The target was human CD48 antigen: QGHLVHMTVVSGSNVTLNISESLPENYKQLTWFYTFDQKIVEWDSRKSKYFESKFKGRVRLDPQSGALYISKVQKEDNSTYIMRVLKKTGNEQEWKIKLQVLDPVPKPVIKIEKIEDMDDNCYLKLSCVIPGESVNYTWYGDKRPFPKELQNSVLETTLMPHNYSRCYTCQVSNSVSSKNGTVCLSPPCTLARS

The starting design was a 67-residue minibinder: MISIDEIPILWQILRDEDGDEYVEVVYLLNGKMRRASFPLLRGETDEEIDARVRAVVREAVEEEERR

All structures were generated by a model, and their effects on binding were predicted rather than measured.

The first candidate put leucine in place of Pro8, a binder loop residue that rested against the target's Ile115, Cys122 and Cys189. The swap was predicted to improve binding, and the candidate became the running best. Leu8 kept the first two contacts and left Cys189, while binder Met33 gained contact with target Ile115. A longer, more flexible hydrocarbon side chain probably fitted this nonpolar patch better than the proline ring.

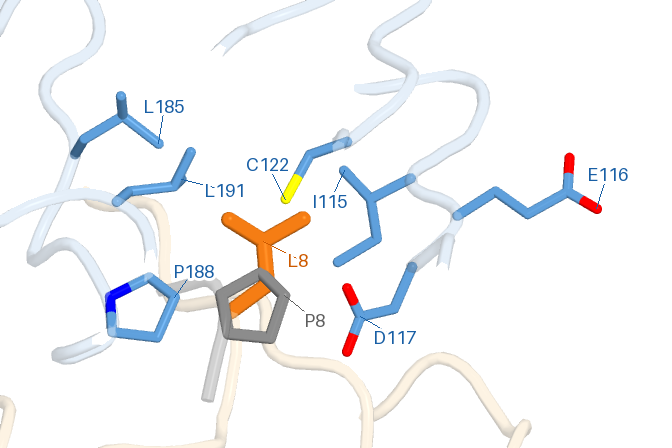
Leucine (orange) in place of binder Pro8 (gray), with target residues in blue, including Ile115, Cys122 and Pro188. These views use one predicted model apiece and draw its polar contacts as dashes; only those that persist from model to model count as bonds in the text.

The next candidate combined valine in place of Ile4, aspartate in place of Glu6 and alanine in place of Leu28. The two loop residues had no lasting target contact, whereas Leu28, on the binder's second strand, lay across target Ile115, Glu116 and Asp117. Predicted binding was about unchanged, and the swaps were dropped. Val4 grazed target Pro187, Asp6 formed a salt bridge with target Arg193, and Ala28 reached only Ile115. Binder Leu8 and Val26 picked up target Asp117 and Ile115, respectively, so gains may have offset losses.

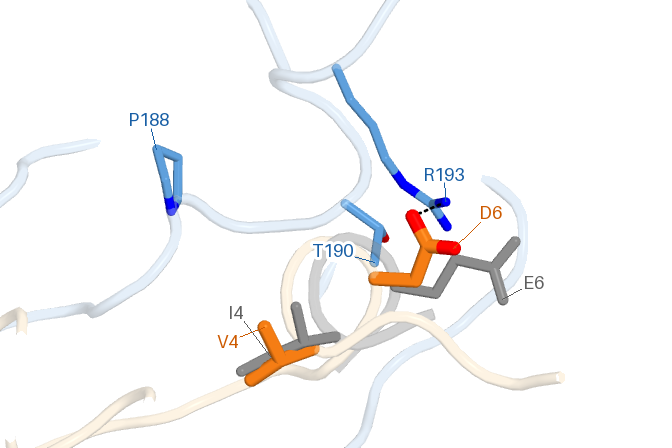
Aspartate in place of Glu6 and valine in place of Ile4, with target Pro188, Thr190 and Arg193.

Valine in place of Ile9 then came together with glutamate in place of both Arg35 and Asp50. Ile9, on the binder's first strand, touched target Ser186 and shared a backbone hydrogen bond with it. Arg35, on the third strand, hydrogen-bonded to the backbone of target Ile112, and Asp50, on the helix, to Ser186. This candidate was expected to be a slightly stronger binder and became the running best. Val9 preserved its predecessor's contacts, Glu35 had no lasting partner, and Glu50 traded the serine for a salt bridge with target Arg166. Glutamate's extra reach toward that positive charge may have helped, although the three effects could not be separated.

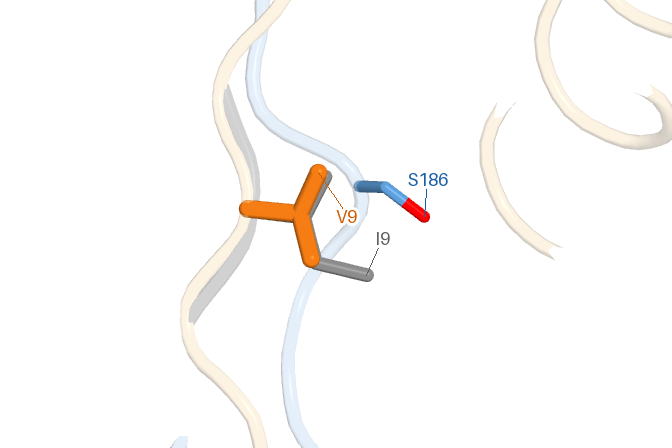
Valine in place of Ile9, beside target Ser186.

Alanine in place of Leu28 was next tried alone, shortening the side chain that spanned target Ile115 to Asp117. It was predicted to impair binding, though with some doubt, and leucine stayed. Ala28 held only Ile115, which binder Val26 gained and Leu8 lost. Thinner coverage of this target strand may have outweighed a new salt bridge between binder Glu6 and target Arg193.

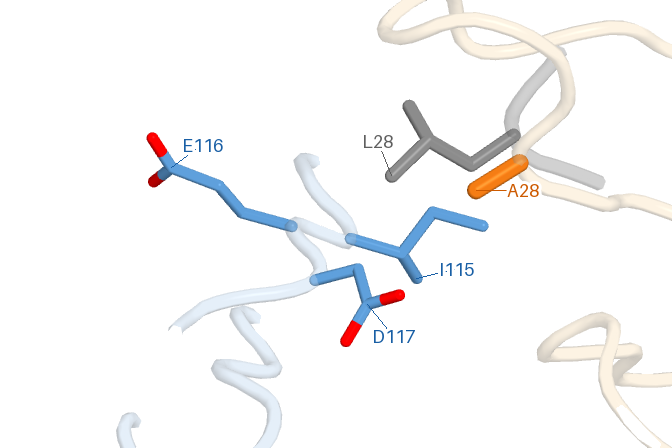
Alanine in place of Leu28, with target Ile115, Glu116 and Asp117.

Another candidate set asparagine in place of Leu28, against the same three target residues. It was expected to be a weaker binder and was discarded. Asn28 touched target Ile115 and hydrogen-bonded to its backbone but missed Glu116 and Asp117, and binder Met33 lost Ile115. An amide must shed water to enter an interface, and the new bond probably did not repay that cost and the lost packing.

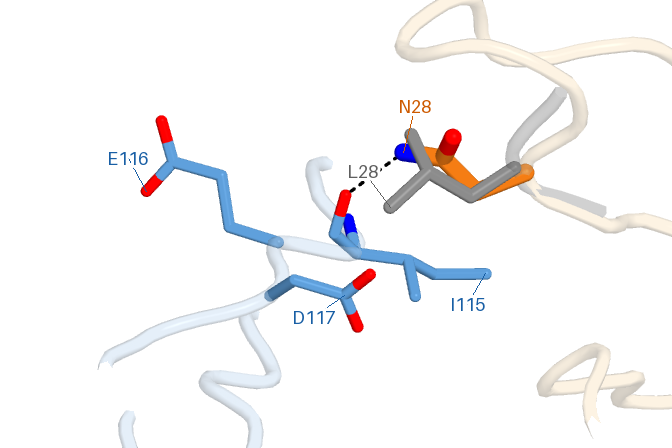
Asparagine in place of Leu28, with target Ile115, Glu116 and Asp117.

Valine in place of Ile7 trimmed a binder loop residue that only brushed target Pro188. Predicted binding hardly moved, and the running best stood. Val7 skimmed target Ser186 and Pro188, binder Leu8 reached target Leu185, and binder Arg54 hydrogen-bonded to Ser186. So peripheral a side chain presumably had little to lose by shrinking.

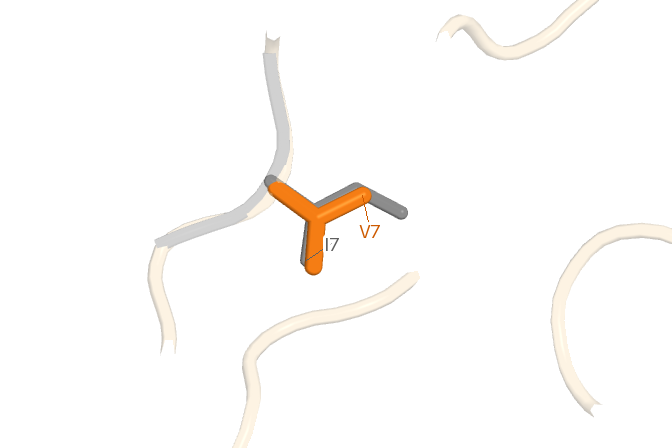
Valine in place of Ile7, with no target residue near enough to draw.

Tryptophan in place of Asp5 altered another loop residue in glancing contact with target Pro188. The swap was predicted to impair binding severely and was rejected. Trp5 merely grazed target Ala192. Binder Ser3 gained hydrogen bonds to target Ser194, but binder Val9, Leu28 and Met33 lost their packing against target Ser186, Asp117 and Ile115, respectively. The bulky ring seemingly found no pocket and shifted the binder away from more useful contacts.

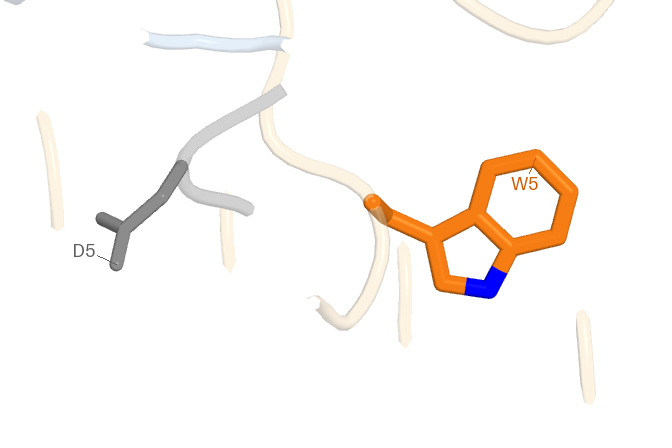
Tryptophan in place of Asp5, with the old binder overlaid on the new pose and no target residue near enough to draw.

Serine in place of Asp5 brought a small polar group to the same spot beside target Pro188. This candidate was expected to bind about as well as the running best and was not kept. Ser5 lightly touched target Pro187, Pro188 and Ala192. Binder Glu6 met target Ala192 and hydrogen-bonded through its backbone to Arg193, and binder Arg54 bonded to target Ser186. The charge at position 5 thus seemed dispensable, pointing to bulk as tryptophan's problem.

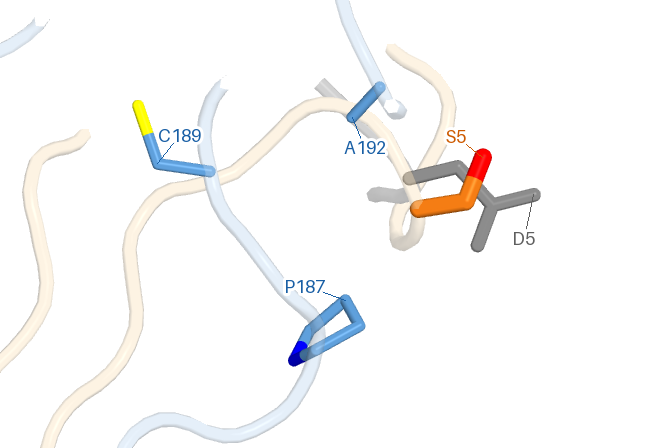
Serine in place of Asp5, with target Pro187, Cys189 and Ala192.

The following candidate carried valine in place of Ile7, alanine in place of Leu28 and lysine in place of Leu40. Ile7 had brushed target Pro188, Leu28 had covered target Ile115 to Asp117, and Leu40 sat in a loop without a lasting target partner. Binding was predicted to stay much the same, so nothing was carried forward. Val7 grazed target Asp117 and Pro187, Ala28 kept only Ile115, and Lys40 remained unengaged. Binder Leu8 and Val26 again took up target Asp117 and Ile115, perhaps compensating for the missing leucine.

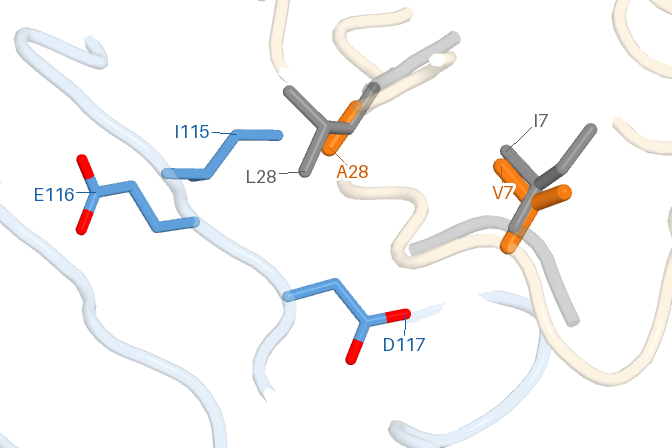
Alanine in place of Leu28 and valine in place of Ile7, with target Ile115, Glu116 and Asp117.

Methionine in place of Gln12 changed a first-strand residue that lay against target Ile110 and Val183 and hydrogen-bonded to the Ile110 backbone. The result was expected to be a far weaker binder, and glutamine stayed. Met12 kept both nonpolar contacts and added target Ile112, but the hydrogen bond was gone. Binder Leu28 also lost target Glu116 and Asp117, and Met33 lost target Lys114. Glutamine's amide probably held the strand in position through a directional bond that methionine could not supply.

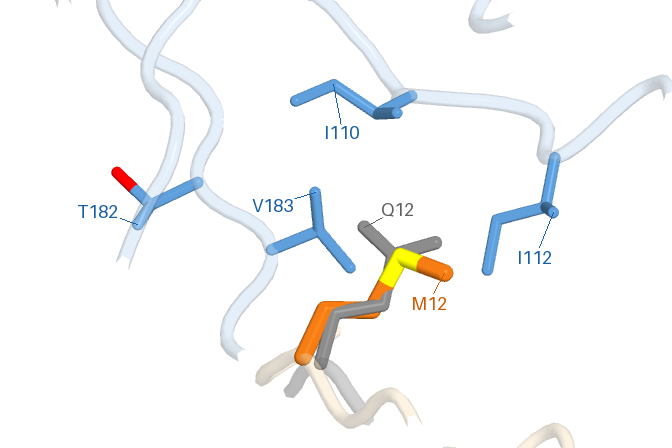
Methionine in place of Gln12, with target Ile110, Ile112, Thr182 and Val183.

Isoleucine in place of Val9 returned the original residue to the position paired with target Ser186. It was predicted to improve binding, giving a new running best. Ile9 made the same backbone bond and packing contact, while binder Leu10 lost target Leu185, so the contacts did not explain the gain. The result did suggest that the earlier triple swap owed its benefit to one or both glutamates.

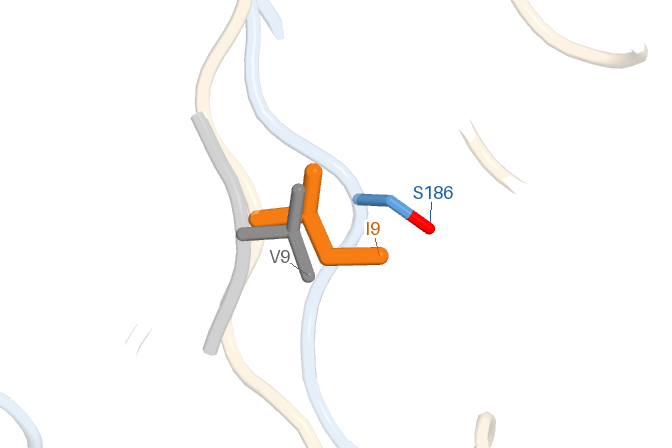
Isoleucine in place of Val9, beside target Ser186.

A further candidate had methionine in place of Asp5, threonine in place of Ile9 and phenylalanine in place of Trp11. In the running best, these residues touched and shared backbone hydrogen bonds with target Cys189, Ser186 and Cys184, respectively. Together the swaps were predicted to impair binding and were dropped. Met5 left Cys189 for target Pro187, while Thr9 and Phe11 kept their backbone bonds and Phe11 added target Leu185 and Ser186. Among other shifts, binder Glu6 formed a salt bridge with target Arg193, Leu8 lost target Pro188, and Leu10 exchanged target Ile115 for Leu185. The lost Cys189 bond or a smaller, more polar residue at position 9 could have been responsible, but no swap was isolated.

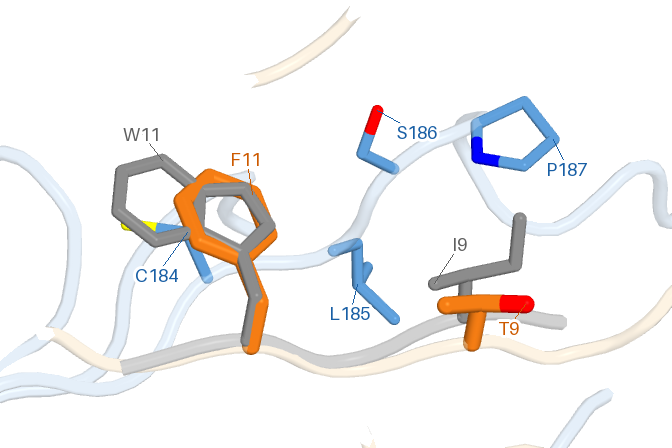
Phenylalanine in place of Trp11 and threonine in place of Ile9, with target Cys184 through Pro187.

Alanine in place of Glu50 removed the helix carboxylate that paired with target Arg166. Predicted binding was essentially unaltered, and the running best remained. Ala50 just reached target Ser186. Binder Glu6 gained a salt bridge with target Arg193, Ile9 added target Pro187, and Asp5 lost its bond to target Cys189. Either the Arg166 bridge was worth little, as is common for exposed charge pairs, or the new contacts made up for it.

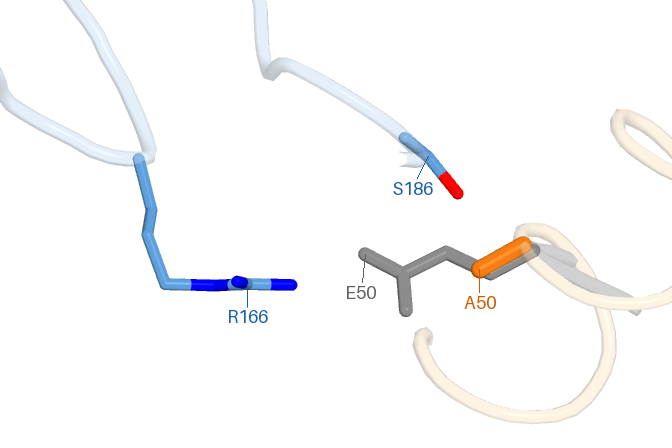
Alanine in place of Glu50, with target Arg166 and Ser186.

Alanine in place of Leu28 was then applied to the current running best, where leucine still spanned target Ile115 to Asp117. The candidate was expected to bind about equally well and was not adopted. Ala28 again kept only Ile115. Binder Asp5, Leu8 and Leu10 gained target Pro188, Cys189 and Leu185, respectively, though Asp5 lost its Cys189 bond and Leu8 left Pro188. Leucine's advantage over alanine therefore appeared modest and dependent on its surroundings.

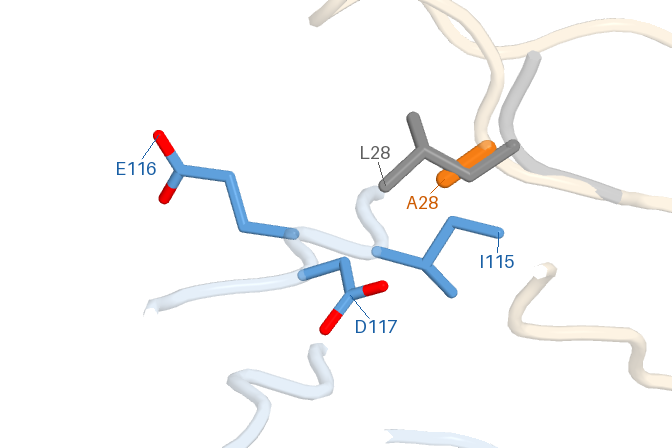
Alanine in place of Leu28, opposite target Ile115, Glu116 and Asp117.

The best design overall carried leucine in place of Pro8 and glutamate in place of both Arg35 and Asp50. It was expected to be a far stronger binder than the starting design, with moderate confidence in its modelled interface.

Its sequence was: MISIDEILILWQILRDEDGDEYVEVVYLLNGKMREASFPLLRGETDEEIEARVRAVVREAVEEEERR

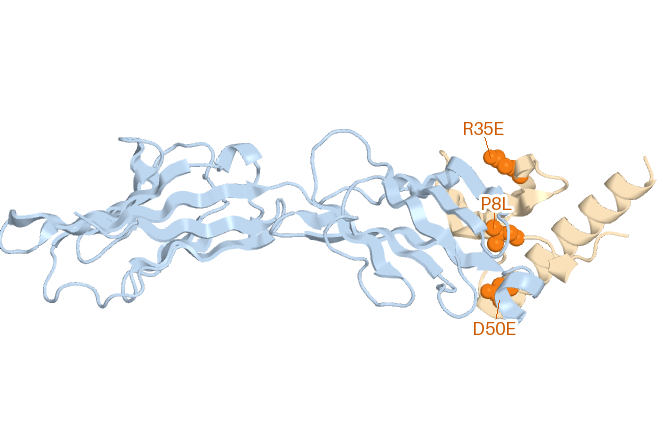
The final complex, with the target pale blue, the binder pale orange and side chains that differ from the start as orange spheres.

Against CD48, the predictions favored a binder strand whose positions 9 and 11 paired with the backbone of target Ser186 and Cys184, with isoleucine preferred over valine at 9. They favored leucine at binder position 8, against target Ile115 and Cys122, and glutamine at 12, bonded to the backbone of target Ile110. The binder's nonpolar Leu10, Val26, Leu28 and Met33 covered the target strand from Ile112 to Asp117, although only Leu28 was varied, and alanine there was often tolerated. Binder position 7 accepted a smaller side chain, and the charges at 5 and 50 seemed optional. The predictions argued against asparagine at 28, a bulky ring at 5, and trading the hydrogen bond at 12 for more nonpolar contact.